# Mutations in a helical minibinder against a PilZ domain-containing protein

The binder covered a surface of strands and loops on a PilZ domain-containing protein from Acidobacteriota. Valine, isoleucine, proline and phenylalanine side chains made this patch largely hydrophobic, with a few charged residues alongside. All structures and binding effects described here were computed by structure prediction, not measured in a laboratory.

Target sequence: MNDSNSRATSEASQRPRSPRVPVEFDLQVEGKDIHGNAFNQSGKATKISRGGATIIVDVEMKLGSVVKLVPPFGSKLDAEVNGSWTDDLDGQRRIGVKLLNADGWFAD

Starting binder, 65 residues: QSELQQLIDAYELAIEMGNYLIRNYPGSPAALKIAGKFFRAAIRLAEEAMRAAEEEAAEEEEQHQ

In silico complex, binder last:
């Protein structure tokens, strides 16, 4: 399953265990950009799951980078960037992230 | 109305409520916490809907095999 089909990256043949549901809220994203410069910037969550999110944030980052998310309804959480792309429809840069510890993601 | 459709309707309502609370009550810590609970509920409902849909597809596939 994980390696019987080919690559280990987040591609079409991989199915996340948790669905991502569409949302519309801002959060702070803290981390280091692709040049190693620290940033703290407002991003917009467009999808969330039990252990992940898709976030519009205008910062180029390396896959595998760890960022800190500060949602309006939960605790500050560490997340790993596992996807980065620009959506053709709106031209905005997005990251996909996986929470390293999802405790506190939903208002606890 | 099917159980799958009922789960989808509930899922959409939970998302709408979560987004609504954050947009309209951003200065209320209580409302923001409730929005998080709606999003948690939405994810659970989506998981239930996916399992129901996958079960129906798997049963249909087995009947055609």
């Amino acid at each position: 399953m994980n390696d019987s089909n080919s690559r280990a990256t987040s591609e079409a043949s991989q199915r996340p265990r948790s669905p991502r549901v569409p949302v519309e809220f801002d959060l702070q994203v803290e981390g280091k950009d692709i040049h190693g410069n620290a940033f703290n910037q407002s991003g917009k969550a467009t999808k969330i799951s039990r252990g992940g999110a898709t976030i519009i944030v205008d910062v180029e980052m390396k896959l595998g980078s760890v960022v800190k998310l500060v949602p309006p309804f939960g605790s500050k959480l560490d997340a790993e960037v596992n996807g980065s792309w620009t959506d053709d429809l709106d031209g905005q840069r997005r990251i996909g992230v996986k929470l390293l510890n999802a405790d506190g993601w939903f208002a606890d | 109305q099917s159980e799958l459709q009922q789960l989808i309707d509930a899922y959409e309502l939970a998302i709408e409520m979560g987004n609504y609370l954050i947009r309209n009550y951003p200065g209320s810590p209580a409302a923001l916490k409730i929005a998080g609970k709606f999003f948690r509920a939405a994810i659970r409902l989506a998981e239930e809907a996916m399992r129901a849909a996958e079960e129906e597809a798997a049963e249909e596939e087995e009947q055609h095999q």

Helix 1 of the binder ran along target residues V21 to F25. On helix 2, binder F39 and I43 met the hydrophobic patch, while R40 and E47 formed salt bridges with target D108 and R50, respectively. Each trial mutated the best binder so far, called the parent.

## 1. Y11F and R40K

With Y11F and R40K, the design came out about level with the parent in predicted binding. Binder F11 still touched target V21, and K40 kept the contact with target F106 and the salt bridge to D108, consistent with conservative replacements. Neither was retained.

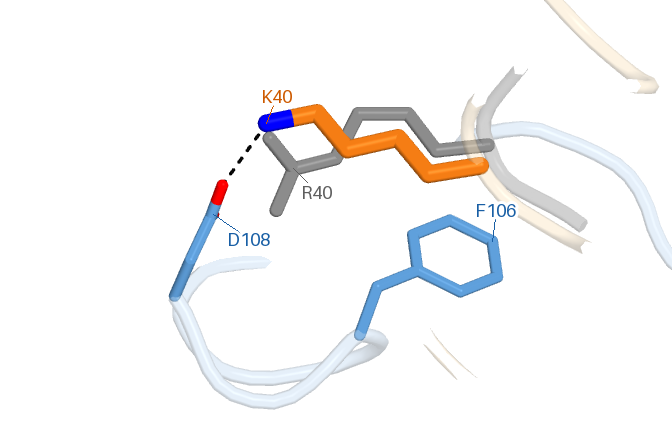
R40K beside target F106 and D108, with the old side chain gray, the new one orange and target residues blue. Throughout, dashed lines are the polar contacts of just the one model drawn; a bond that most other predictions lack is treated as absent in the text.

## 2. I15F and E47N

When I15F and E47N were introduced, the predicted verdict was severely impaired binding. Binder I15 had rested on target V21 and P22, and E47 had touched target P19 and paired with R50. Neutral asparagine cannot form that salt bridge, but the variant could not be placed reliably, leaving the cause uncertain.

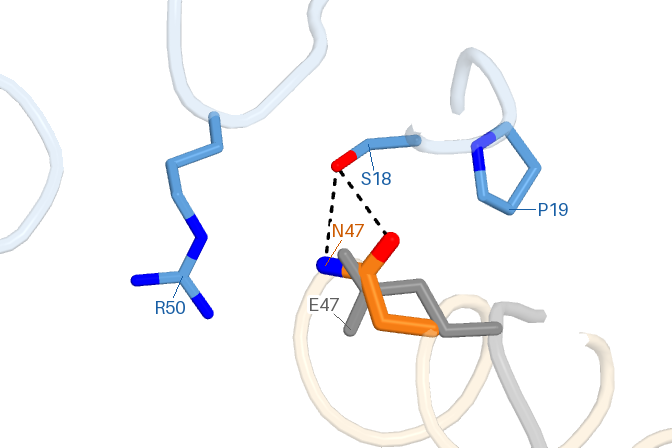
E47N with target S18, P19 and R50.

## 3. I15W and G36M

This trial combined I15W and G36M. The pair was predicted to hurt binding. Binder W15 still met target V21 and P22, and M36 lay against target F73 and F106, which glycine had only grazed. Although binder R40 gained a hydrogen bond to the target W105 backbone, binder I22 left target F73 and binder R23 lost its salt bridge to target E24. The added bulk may have shifted the helices.

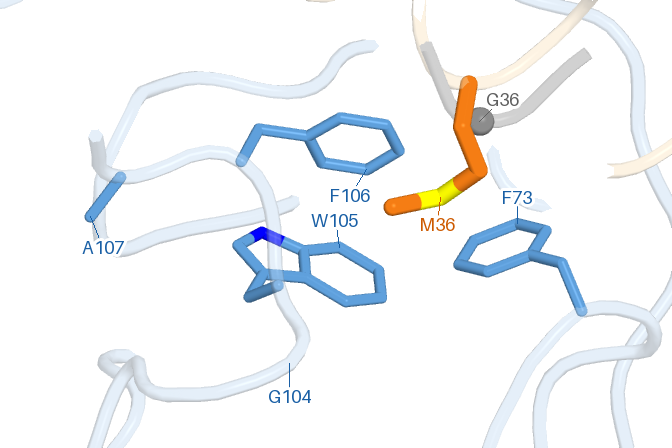
G36M with target F73 and G104 to A107.

## 4. I15F and L32V

The variant carrying I15F and L32V finished roughly even with the parent in modelled binding and was set aside. Binder F15 kept target V21 and P22, and V32 kept target P72 and F73. The tolerance of I15F here suggested, without proving, that E47N had done the damage in trial 2.

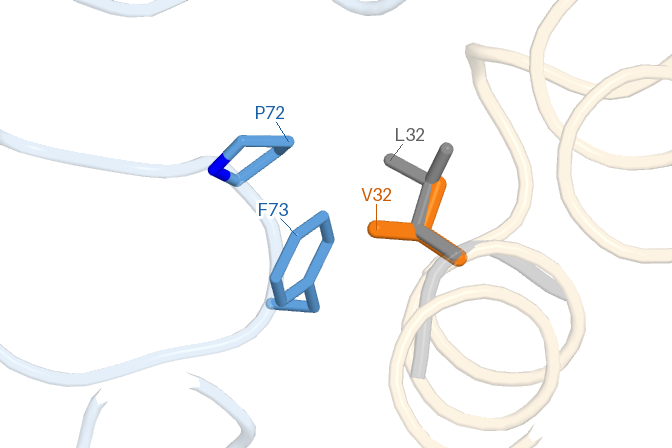
L32V near target P72 and F73, with the old binder superimposed on the new pose.

## 5. I15T and G36K

For I15T with G36K, the computed verdict on binding was improvement. Binder T15 held target V21 but gave up P22. Binder K36 reached across target F73 and F106 and hydrogen-bonded to the G104 backbone. Lysine plausibly suited this site because its hydrocarbon stem can cover rings while its amine meets a carbonyl, although neither mutation was tested alone. This variant became the parent.

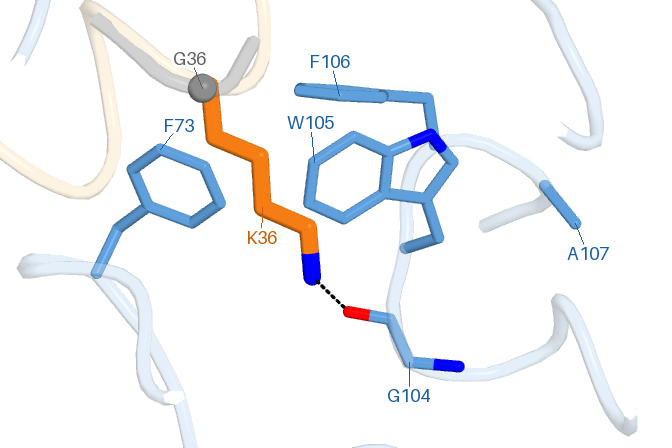
G36K with target F73, G104 and F106.

## 6. R40P and A42L

Next came R40P and A42L, which together were predicted to hurt binding badly. In the parent, R40 touched target F106 and D108 and bonded to the D108 backbone, while A42 only brushed target V21. No dependable arrangement emerged for the variant. Proline may have distorted helix 2, and leucine may have crowded the interface.

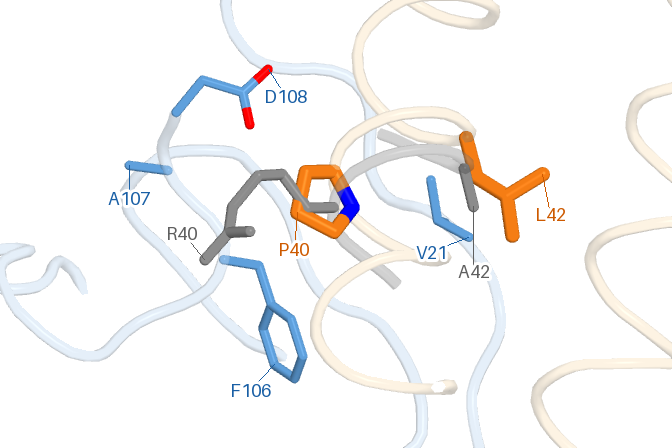
R40P and A42L with target V21, F106 and D108.

## 7. L32K, R40P and A46V

With L32K, R40P and A46V, predicted binding fell far behind the parent's, and the binder's placement was uncertain. Proline again replaced the arginine that bonded to target D108, making it a shared suspect. However, a new charge facing target P72 and F73, or a branched side chain facing target P19, could also have contributed.

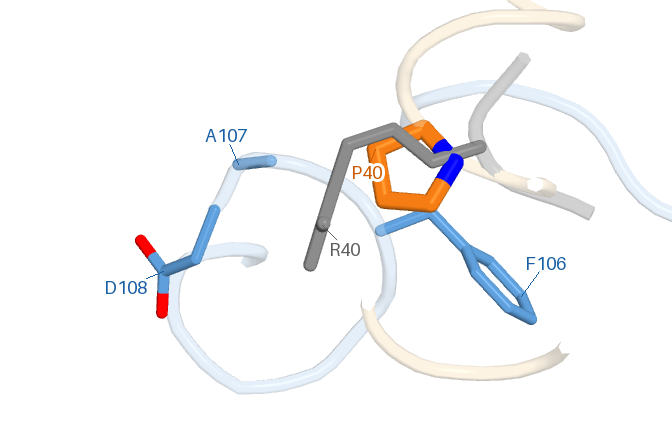
R40P near target F106, A107 and D108, with the variant superimposed on the earlier design's pose.

## 8. E47D

When E47D was introduced alone, the modelled result was impaired binding. Like glutamate, binder D47 touched target P19 and formed a salt bridge with R50, so the contacts did not explain the loss. The shorter side chain may have made that pairing with poorer geometry.

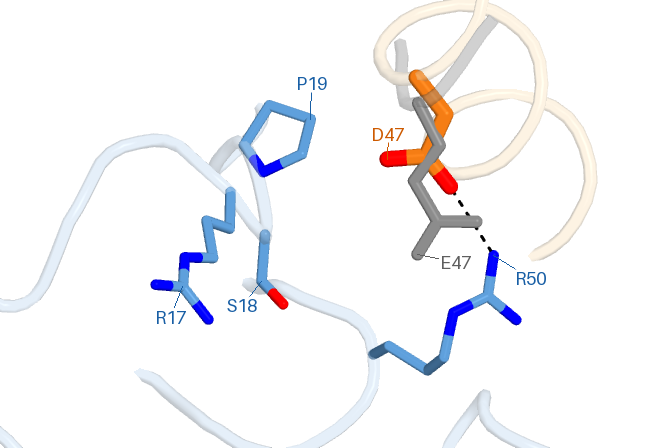
E47D with target R17, S18, P19 and R50.

## 9. L32M

This trial concerned L32M, which left predicted binding essentially unchanged. Binder M32 covered target P72 and F73, as the similarly hydrophobic leucine had. The salt bridge from binder R23 to target E24 disappeared without evident net cost. The parent stayed.

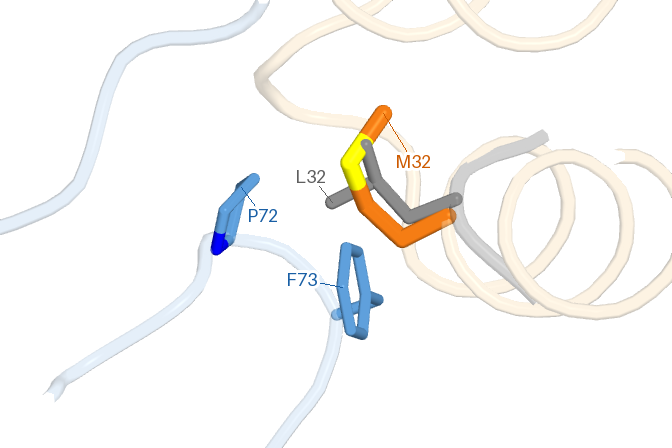
L32M beside target P72 and F73.

## 10. R40I and I43N

Tested together, R40I and I43N came out far behind the parent in computed binding, with no reliable model of the complex. Binder I43 had nestled against target I48, S49, R50 and F106, where polar asparagine was probably costly to bury. Isoleucine at binder position 40 also lacked a side-chain donor for the target D108 backbone. Either change could have been responsible.

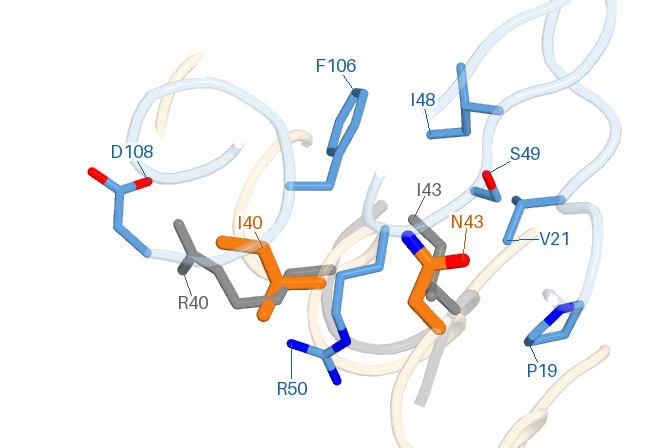
I43N and R40I with target I48, S49, R50, F106 and D108.

## 11. F39Y

For F39Y, the predicted verdict on binding was no appreciable change. Binder Y39 occupied the same pocket as phenylalanine, formed by target V23, F25, I48, F73 and F106. The added hydroxyl appeared tolerable but offered no advantage, and it was not kept.

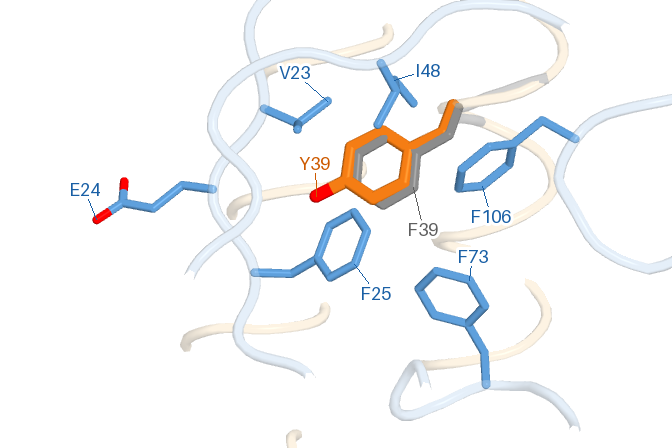
F39Y among target V23, F25, I48, F73 and F106.

## 12. T15W, L32I and K36Y

Here T15W, L32I and K36Y were combined. They were predicted to weaken binding. Binder W15 added contact with target P22, but I32 lost target P72. Binder Y36 kept only target F106, giving up F73 and the G104 hydrogen bond. A looser hold on these loops was a plausible cause, though the three effects could not be separated.

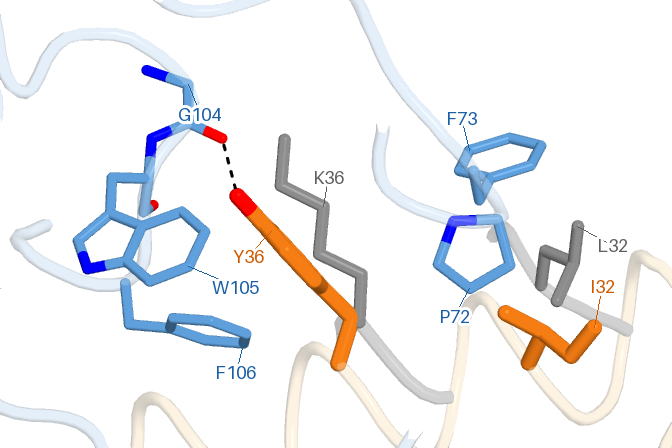
K36Y and L32I with target P72, F73, G104 and F106.

## 13. Y11F, R40K and M50D

The design with Y11F, R40K and M50D ended about level with the parent in predicted binding and was not adopted. Binder K40 lost target D108, and D50 largely withdrew from target R17 and P19. Possibly in compensation, binder F11 reached target P22 and binder R44 formed a salt bridge with target D108.

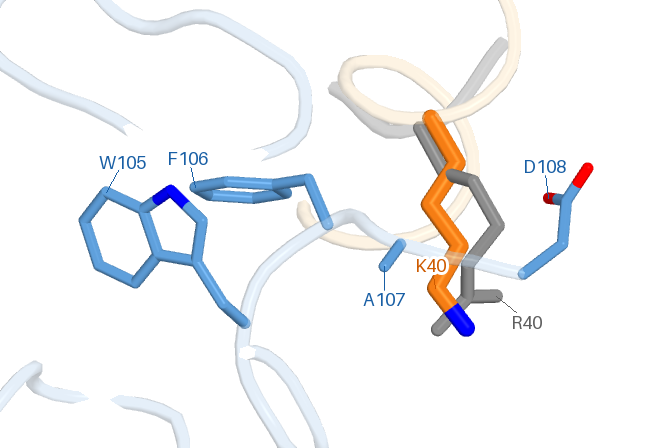
R40K with target W105 to D108.

## 14. L32W

On introducing L32W, the computed verdict was little change in binding. Binder W32 kept target P72 and F73, reached F25 and hydrogen-bonded to the P72 backbone. Losses elsewhere, including binder I22 against target F73 and binder R23 pairing with target E24, may have offset these gains. The parent was retained.

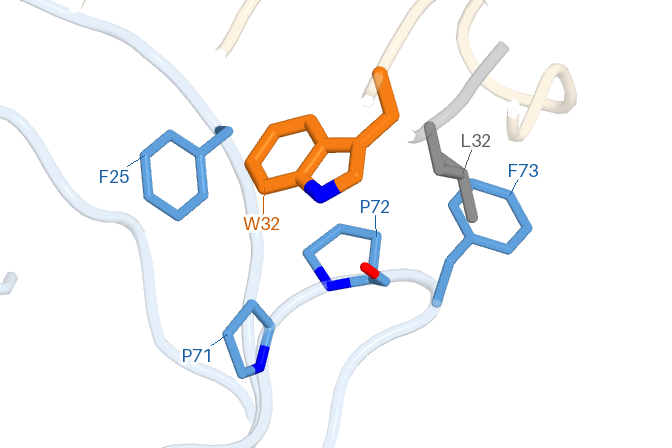
L32W with target F25, P71, P72 and F73.

## 15. E54S

The next mutation, E54S, made no real difference to predicted binding and was dropped. Neither side chain at binder position 54 touched the target consistently, suggesting that it lay outside the working interface.

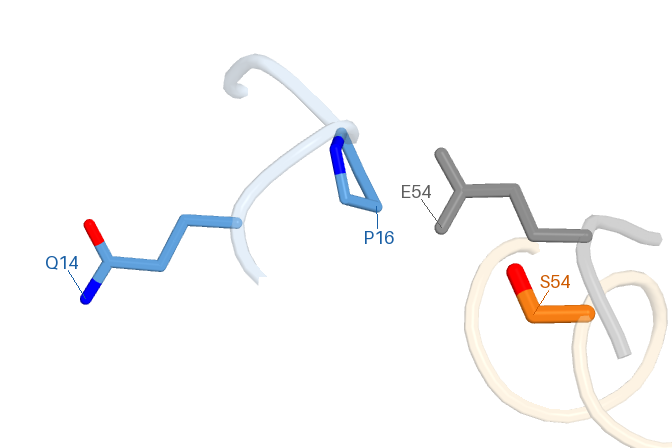
E54S with target Q14 and P16.

## 16. T15G, N19R and E54T

With T15G, N19R and E54T, modelled binding trailed the parent's by a wide margin. Binder G15 lost target V21. Binder R19 still touched target V23 and E24, but bonded to the backbone of P22 instead of E24. Binder position 54 again made no steady contact. Lost packing, the displaced bond and glycine's tendency to loosen helices were all possible causes.

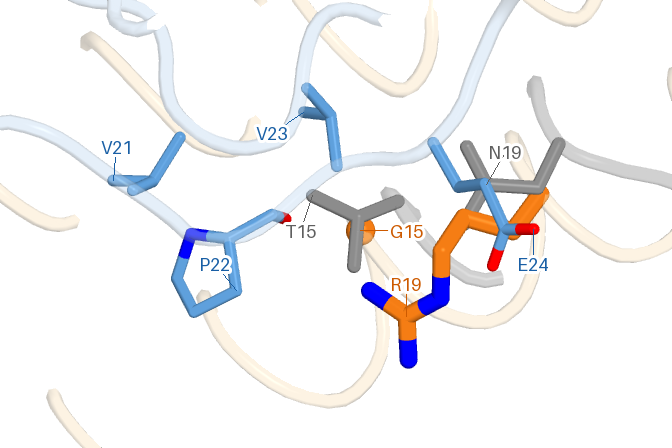
N19R and T15G along target V21 to E24.

## 17. I22S, F39W and M50N

When I22S, F39W and M50N were introduced, the predicted verdict was improved binding. Binder S22 exchanged contact with target F25 and F73 for a hydrogen bond to the E24 backbone. Binder W39 set a larger ring against target V23, F25, I48 and F106, while N50 only skimmed target P19. Binder N19 also gained a bond to the target P22 backbone. Fuller packing and added backbone bonds may both have helped, but no mutation was isolated. All three were carried forward.

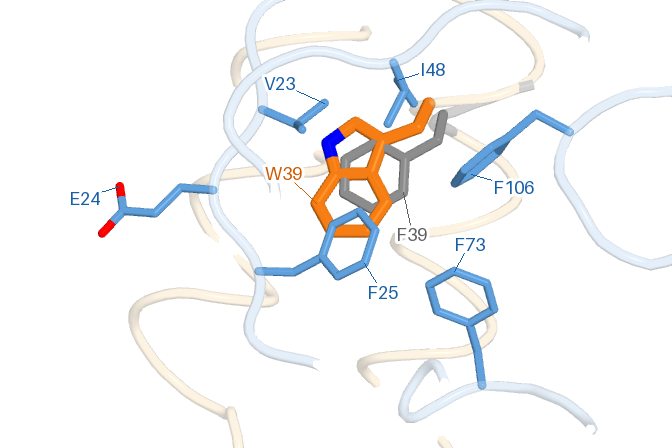
F39W among target V23, F25, I48, F73 and F106.

## 18. L32M

This trial revisited L32M in the new parent. It was predicted to help binding and was kept. Binder M32 touched target P72, as leucine had, while binder R23 gained contact with target E24 and binder R40 left target F106. These shifts did not clearly explain the gain. Since L32M had been neutral in trial 9, its value apparently depended on the intervening mutations.

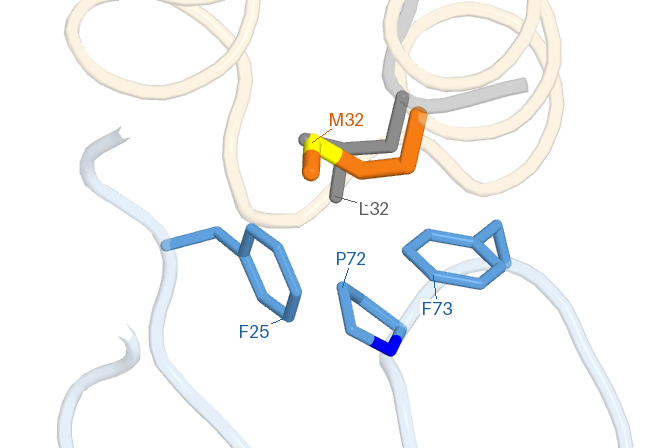
L32M with target F25, P72 and F73.

## The best design

The trial 18 design ranked highest, with predicted binding far better than at the start and a confidently modelled interface. It carried I15T, I22S, L32M, G36K, F39W and M50N.

Final binder: QSELQQLIDAYELATEMGNYLSRNYPGSPAAMKIAKKFWRAAIRLAEEANRAAEEEAAEEEEQHQ

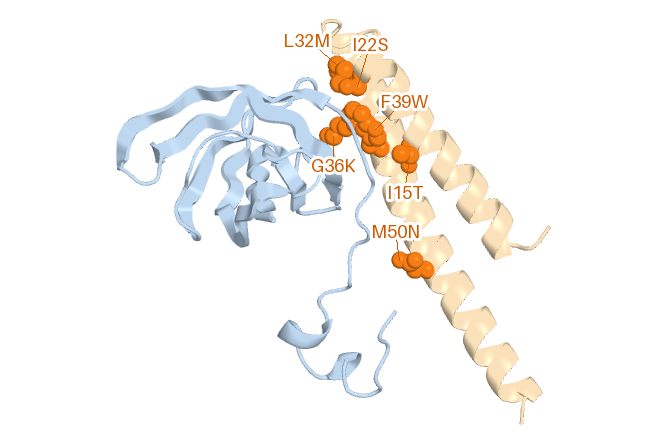
The final complex, with the target pale blue, the binder pale orange and side chains that differ from the start as orange spheres.

## What the target wants from a binder

The predictions favored a hydrophobic center flanked by hydrogen bonds to the target's backbone. That center was an aromatic residue at binder position 39, tryptophan in the best design, together with I43, covering target V21, V23, F25, I48, F73 and F106. Around it, the best design used binder N19 and S22 to engage the backbone of target P22 and E24, and binder K36 and R40 to reach that of target G104, W105 and D108. Glutamate was preferred to aspartate at binder position 47, opposite target R50. Binder position 15 accommodated threonine against target V21, and position 32 accepted several hydrophobic side chains, with methionine favored over leucine in the final setting.

The predictions argued against proline within helix 2, and against combinations that put glycine or tryptophan at binder position 15, arginine at 19, tyrosine or methionine at 36, isoleucine at 40, or asparagine at 43 or 47. Each of these came with other mutations, so its individual cost remained an inference.